# Mutating a minibinder against a YbaB/EbfC family protein

The target is a YbaB/EbfC family nucleoid-associated protein from Pseudonocardiaceae.

Target sequence: MPAGDTLGDVDDLQRIWERVAAIEESAWSHDGRVSASVGARGELRALELDPRVYRDHDAEALAKSIVDTVAEASRNARRLVLDEITPLLPRNATGAETDLAFEPLLHHLDRGGQ

Starting binder sequence: MKYIEATVPVKDEDDDETQTVKVKIPFDEDEDPDDFPPEMLKQLLNIVKVVVKFLFKQRKKNN

Computed backbone of the complex, before any changes:
Amino acid sequence: MPAGDTLGDVDDLQRIWERVAAIEESAWSHDGRVSASVGARGELRALELDPRVYRDHDAEALAKSIVDTVAEASRNARRLVLDEITPLLPRNATGAETDLAFEPLLHHLDRGGQ
Amino acid sequence: MKYIEATVPVKDEDDDETQTVKVKIPFDEDEDPDDFPPEMLKQLLNIVKVVVKFLFKQRKKNN
């Protein structure tokens, strides 16, 4: 009988893909007035903004806060995806090798999603 | 609590895929609503829509 924790098992790979596909990560701006949520590919899905973020009518500061918050959420999502796929990688994989594996995984999720 | 909710469509011509971004602007009903005039809230939403579309365009170029 196969061990339940064997990472080469097709069912274990499917479970990893399901967890990756379900990733939704958030970040907040420094003052907590901007919140961004992204999916596993770092794609922006939702923004929540306290209207006080724009009290000073500074569009440039607002835009920067949104961009920075989304970038942080995207980094959080990427870290979670990498954590989920780490058992699938060679033990001595470098950051570059991990990055090269990242995009094909996301394309597989986009095509099947299932 | 009250909020303004918008959905920003972002279309990628290359992928034929249309995605949406949900935008929420909550505010506490106990706060003075005159502190957030409709013109300010509208301008806030317009800026958000512009930034969202910019982020999707930037992301596609990086793919």

All structures and binding outcomes here are computed predictions, with no experimental measurements behind them.

## Q to E at position 43

Q: What happens when Q43 in the binder's helix becomes E?

A: Predicted binding stays about level with the parent, the best design so far, which is therefore kept. Like Q, the similarly shaped E lies against target Y54 and hydrogen-bonds to it. Elsewhere, binder R59 stops packing against target R41.

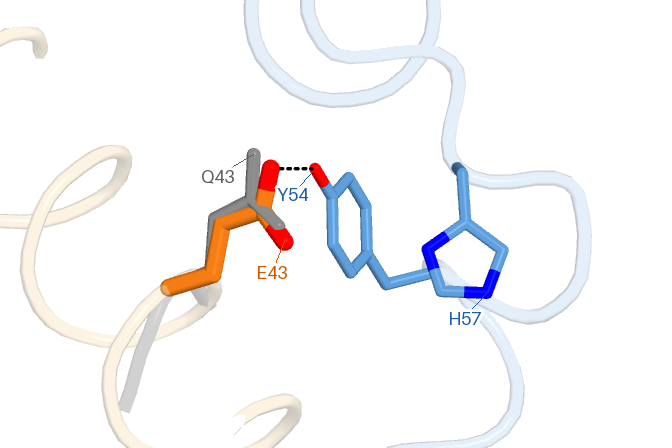
Q to E at binder position 43, with the old side chain gray, the new one orange, and target Y54 and H57 blue. Here and below, any dashes link polar atoms that lie close in one sampled model; the text goes by what most predictions agree on, which may be fewer bonds.

## R to W at position 59

Q: How does W compare with R near the end of the binder's helix?

A: This mutation is predicted to boost binding, and the mutant becomes the parent. Binder R59 puts a positive charge beside target R41, also positive. W keeps the hydrogen bond to that residue's backbone and the packing against target R41 and E43, while adding contact with target G42. The gain probably comes from removing the repulsion and laying a broad ring against this loop.

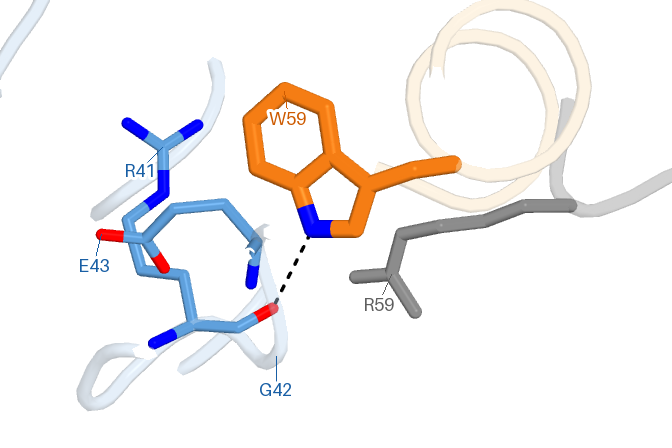
R to W at binder position 59, with target R41, G42 and E43.

## K to R at position 24, L to I at 44, Q to E at 58

Q: What do these three mutations do together?

A: They leave predicted binding essentially unchanged, and the parent stays. In the binder's second strand, R24 retains the backbone hydrogen bonds to target L47 and L49 but loses the packing of K against target E48. In the helix, binder I44 still meets target P51 and Y54, though no longer L62. Binder position 58 has no lasting target contact as either Q or E.

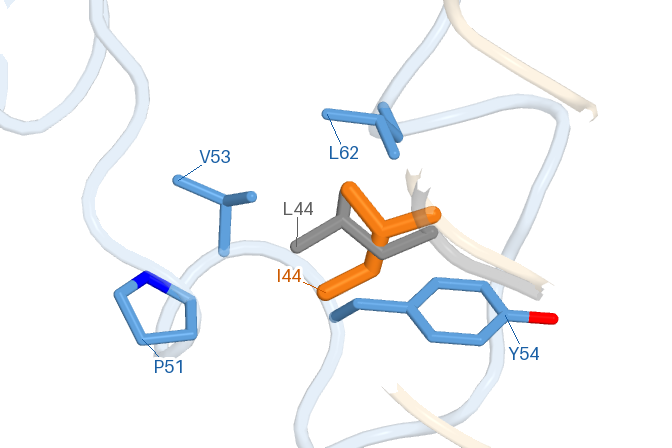
L to I at binder position 44, with target P51, V53, Y54 and L62.

## V to I at position 21, L to R at 44, V to T at 52

Q: How does the binder fare with I21, R44 and T52?

A: The mutant is predicted to diminish binding sharply and is set aside. No reliable bound arrangement emerges, so its contacts cannot be read. In the parent, binder V21 and V52 both touch target L44, while the binder's own L44 rests on target P51, Y54 and L62. Placing a charged R in that largely nonpolar patch is a plausible cause, but the other two mutations may contribute.

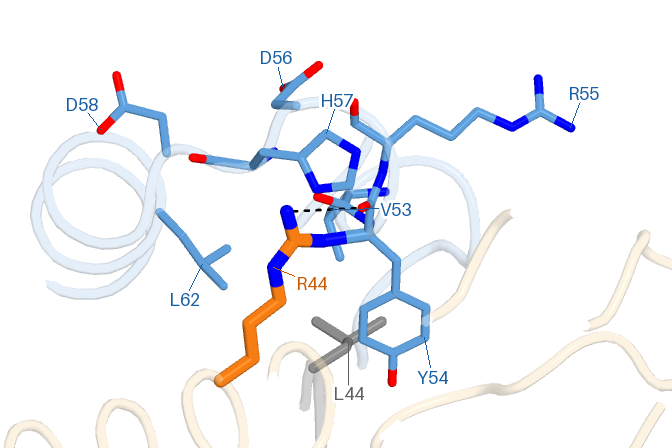
L to R at binder position 44, with target V53, Y54, R55, D56, H57, D58 and L62.

## K to T at position 22

Q: What follows from putting T at position 22 of the binder's second strand?

A: Binding is predicted to hold steady, so the parent is retained. Both K and T make backbone hydrogen bonds with target R45 and L47. This strand pairing uses main-chain atoms, which probably explains why the side chain can vary.

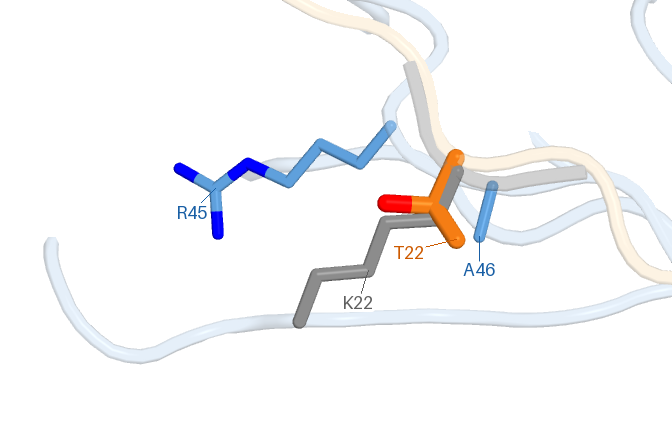
K to T at binder position 22, with target R45 and A46.

## I to V at position 25, V to K at 48, W to N at 59

Q: What is the combined effect of V25, K48 and N59 in the binder?

A: Together they are predicted to diminish binding greatly, and none is kept. The mutant cannot be placed on the target with confidence. In the parent, binder I25 touches target P51, binder V48 touches target L49, and binder W59 covers target R41, G42 and E43. Two side chains shrink, and K brings a charge to a hydrophobic contact. Any of these could cost packing, and their effects cannot be separated.

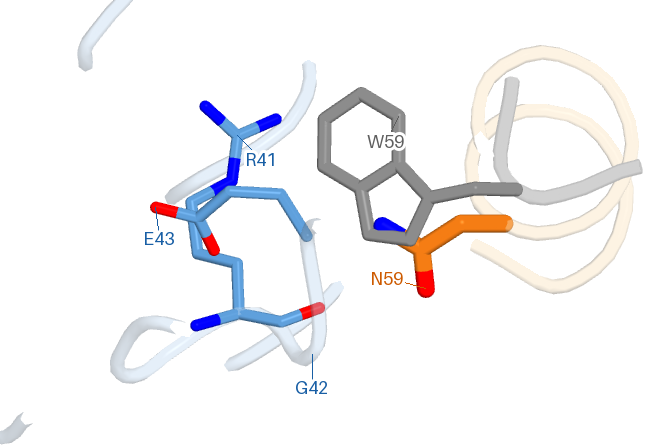
W to N at binder position 59, with the mutant laid onto the parent's pose and target R41, G42 and E43 drawn.

## Q to K at position 43

Q: How does a positive charge behave at binder position 43?

A: It makes no real difference to predicted binding, and the parent stands. K still lies against target Y54 but lacks the hydrogen bond that Q makes to it. That bond therefore seems to contribute little.

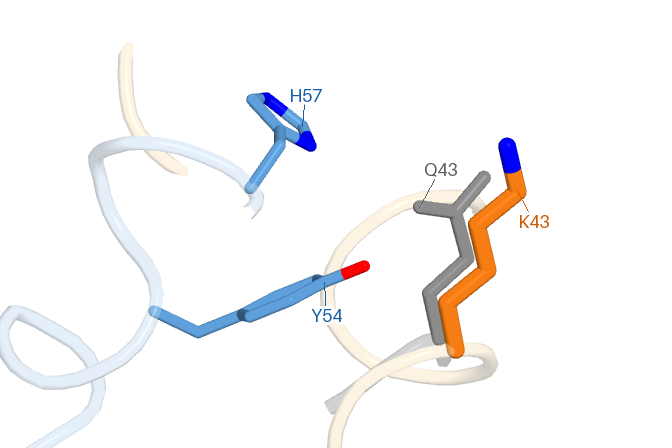
Q to K at binder position 43, with target Y54 and H57.

## Q to E at position 43, alongside W59

Q: What does E43 do now that the binder carries W59?

A: Predicted binding is again about the same, and Q stays. E preserves both the packing and the hydrogen bond with target Y54. Neutral, positive and negative side chains all perform alike here, suggesting that charge matters little at this position.

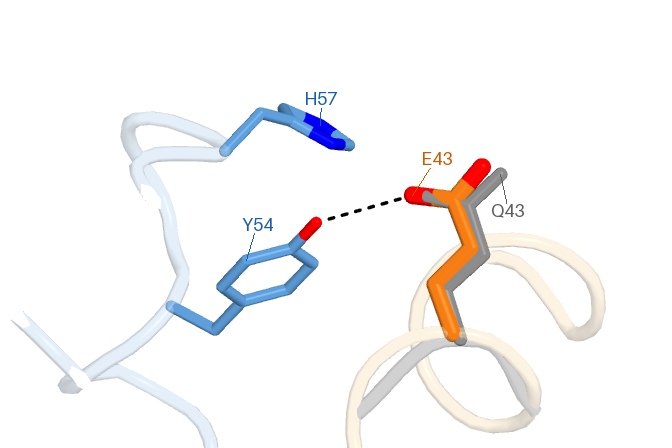
Q to E at binder position 43, with the old binder laid onto the new pose and target Y54 and H57 drawn.

## L to H at position 44

Q: What happens when H alone replaces the binder's L44?

A: This single mutation is predicted to diminish binding severely and is dropped. The mutant has no dependable bound structure, whereas L in the parent nestles against target P51, Y54 and L62. A flat, polar ring probably suits this patch poorly. An aliphatic preference would also fit the earlier mutants containing I and R here.

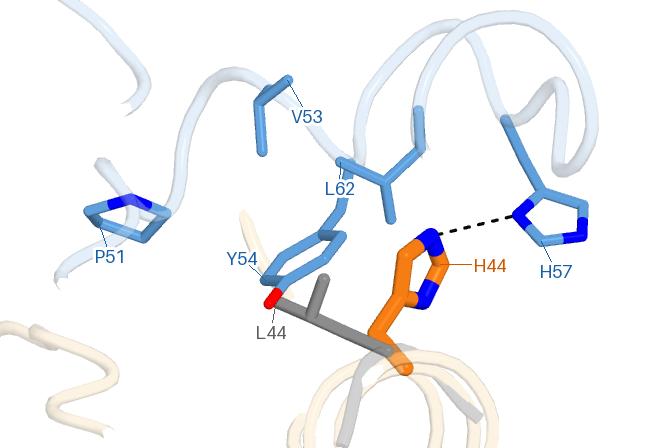
L to H at binder position 44, with target P51, V53, Y54, H57 and L62.

## V to L at position 23

Q: How does a longer side chain fare at position 23 in the binder's second strand?

A: L is predicted to diminish binding, so V remains. V only grazes target L47 and L49, while L packs against both, and binder K22 gains contact with target A46. However, binder L44 loses target L62. The extra bulk may shift the helix, but the contacts do not settle the cause, since that same contact is lost harmlessly in the mutant with I44.

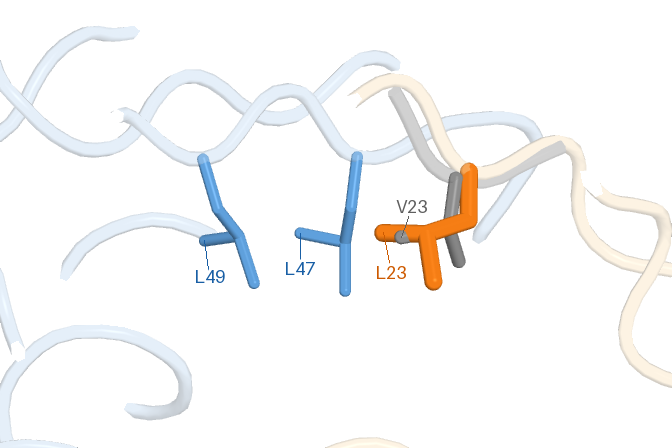
V to L at binder position 23, with target L47 and L49.

## K to R at position 11, K to I at 22, I to V at 47

Q: What comes of combining R11, I22 and V47 in the binder?

A: The combination is predicted to boost binding, and all three pass into the new parent. Binder position 11, in a loop, has no steady contact before or after. Binder I22 keeps the backbone bonds to target R45 and L47, and the smaller binder V47 still reaches target Y54, A59 and L62.

The contacts shift elsewhere. Binder F27 now meets target P51, and binder D28 forms a salt bridge with target R52. Meanwhile binder F36 leaves target R52, binder L44 leaves target P51, and binder Q43 loses its hydrogen bond to target Y54. The binder may be seated a little differently, but no single mutation can take the credit.

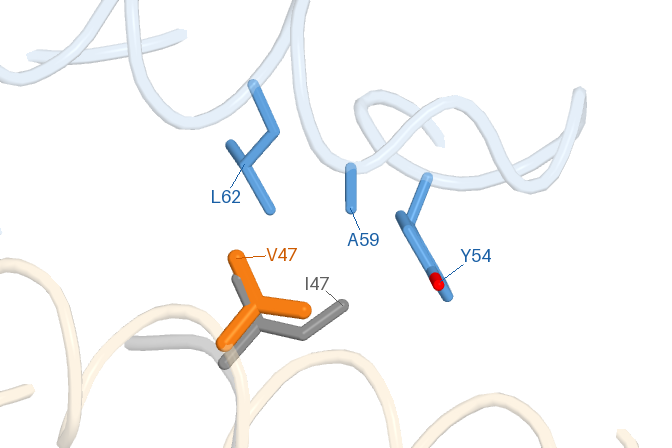
I to V at binder position 47, with target Y54, A59 and L62.

## F to D at position 36

Q: What does D do in place of the binder's loop residue F36?

A: The prediction is that it diminishes binding substantially, so the parent is kept. F rests on target P51, whereas D makes no lasting contact. Binder F27 also loses target P51, and binder D28 and E31 lose their salt bridges to target R52, although binder L44 regains target P51. The aromatic ring may help hold this whole loop against the target.

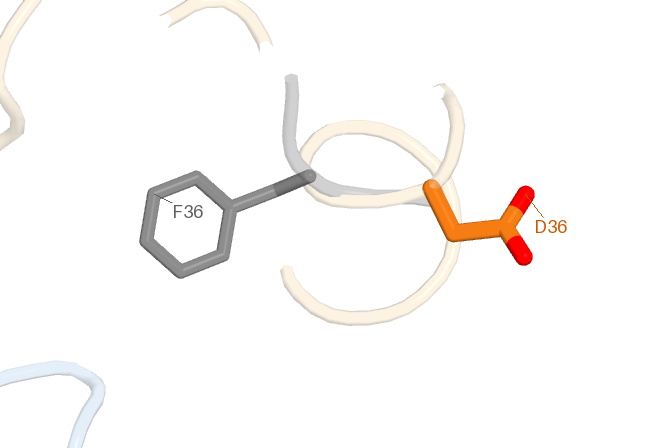
F to D at binder position 36, with the old binder laid onto the new pose and no target residue near enough to draw.

## I to P at position 4

Q: How does the binder respond to P in its first strand?

A: Predicted binding is heavily diminished, and the mutation is discarded. Neither I nor P contacts the target steadily. Binder F36 gains target R52 and binder M40 loses target Y54, which hardly explains so large a drop. Proline lacks a backbone NH and often disrupts sheets, so the damage may lie in the binder's own fold.

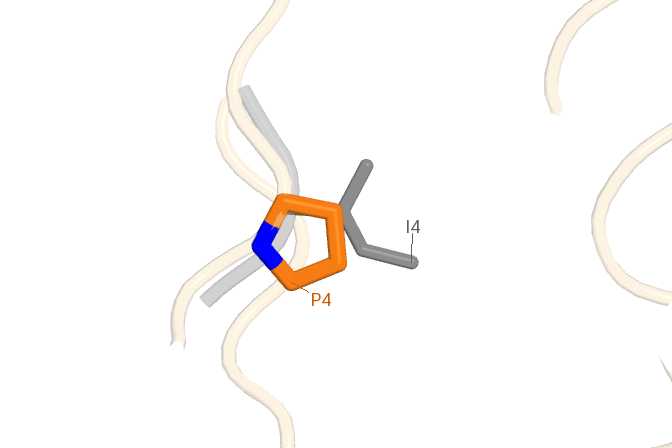
I to P at binder position 4, with no target residue near enough to draw.

## P to V at position 26

Q: What happens when V replaces P26 in the binder's second strand?

A: The mutation is predicted to boost binding, making this mutant the parent. P only brushes target E48, L49 and P51. V packs against target E48 and adds a backbone hydrogen bond with target L49. Supplying the NH that proline lacks probably lets the strand pairing extend. Binder K24 also gains packing with target E48, and binder E31 with target R52, though E31 now sits near the like-charged target D50.

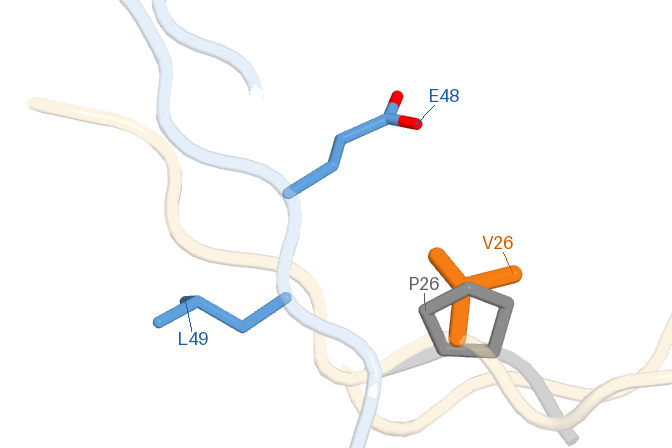
P to V at binder position 26, with target E48 and L49.

## I to T at position 22, K to R at 24, L to I at 44

Q: How do T22, R24 and I44 work together in this binder?

A: Predicted binding barely moves, and the parent remains. Binder T22 and R24 preserve the strand pairing, and R24 trades packing against target E48 for a salt bridge with it. Binder I44 keeps target P51 and Y54 while exchanging L62 for V53. Binder E31 moves away from target D50, and both it and binder F36 stop packing against target R52. These gains and losses may roughly cancel.

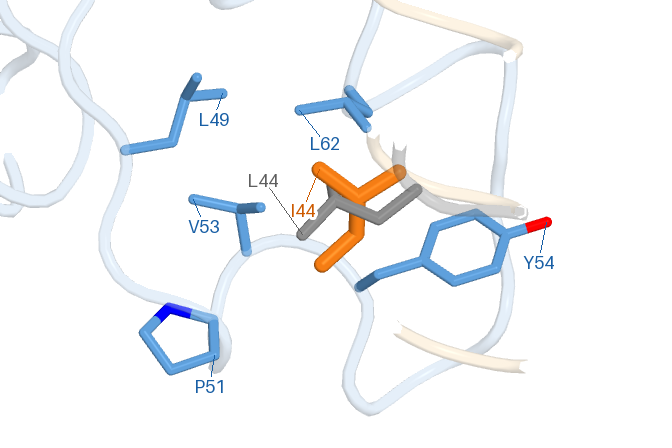
L to I at binder position 44, with target L49, P51, V53, Y54 and L62.

## K to A at position 24, F to T at 36, L to W at 55

Q: What results from A24, T36 and W55 in the binder?

A: This set is predicted to diminish binding and is not carried forward. Binder A24 keeps its backbone bonds but no longer reaches target E48. Binder T36 loses the contacts of F with target P51 and R52. In the helix, binder W55 keeps target V70 and exchanges V67 for target E43 and L44. Losing F36 is a likely contributor, given the result with D there, but this mutant does not isolate it.

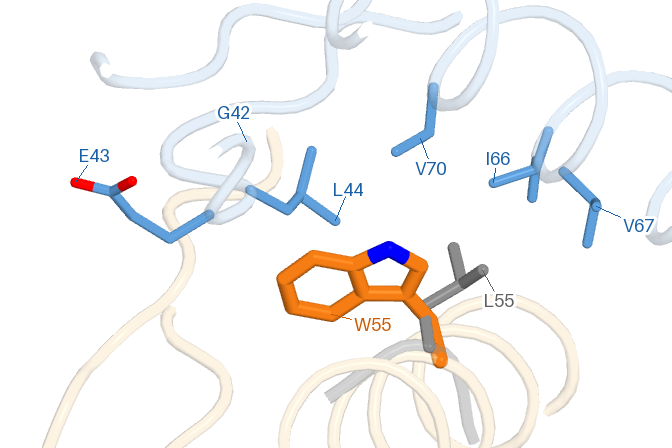
L to W at binder position 55, with target G42, E43, L44, I66, V67 and V70.

## The final design

The best design is the mutant that introduces P to V at position 26. It also carries K to R at 11, K to I at 22, I to V at 47 and R to W at 59. Together these are predicted to boost binding greatly over the start, with a confidently modelled interface.

Final binder sequence: MKYIEATVPVRDEDDDETQTVIVKIVFDEDEDPDDFPPEMLKQLLNVVKVVVKFLFKQWKKNN

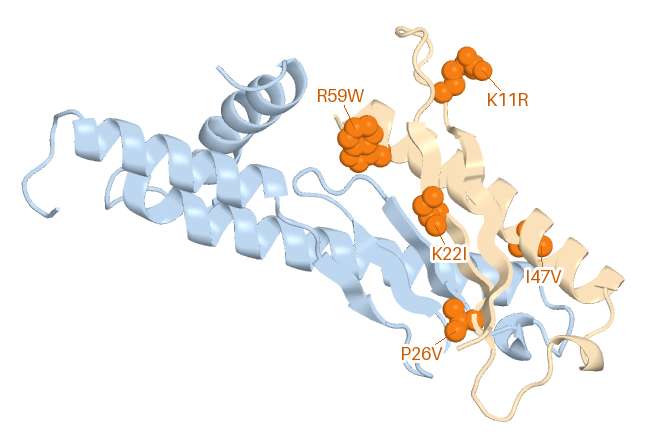
The whole final complex, with the target pale blue, the binder pale orange and side chains that differ from the start as orange spheres.

## What this target wants from a binder

The predictions favor a binder strand that pairs with target R45, L47 and L49 through the backbone of binder positions 22, 24 and 26. Position 22 accepts K, T or I, position 23 does better with V than L, and position 26 does better with V than P.

They also favor a nonpolar helix face. Binder position 44 suits an aliphatic L or I against target P51 and Y54. Binder V47, V48, V51, V52 and L55 cover target L44, L49, Y54, A59, L62, A63, I66, V67 and V70, though none is tested alone. At binder position 59, W is preferred to a positive R beside target R41, while position 43 tolerates either charge.

Between strand and helix, the favored arrangement has aromatic binder F27 and F36 against target P51, with acidic binder D28 and E31 reaching target R52. The predictions argue against polar or charged replacements at binder positions 36 and 44, and against proline at strand positions 4 and 26.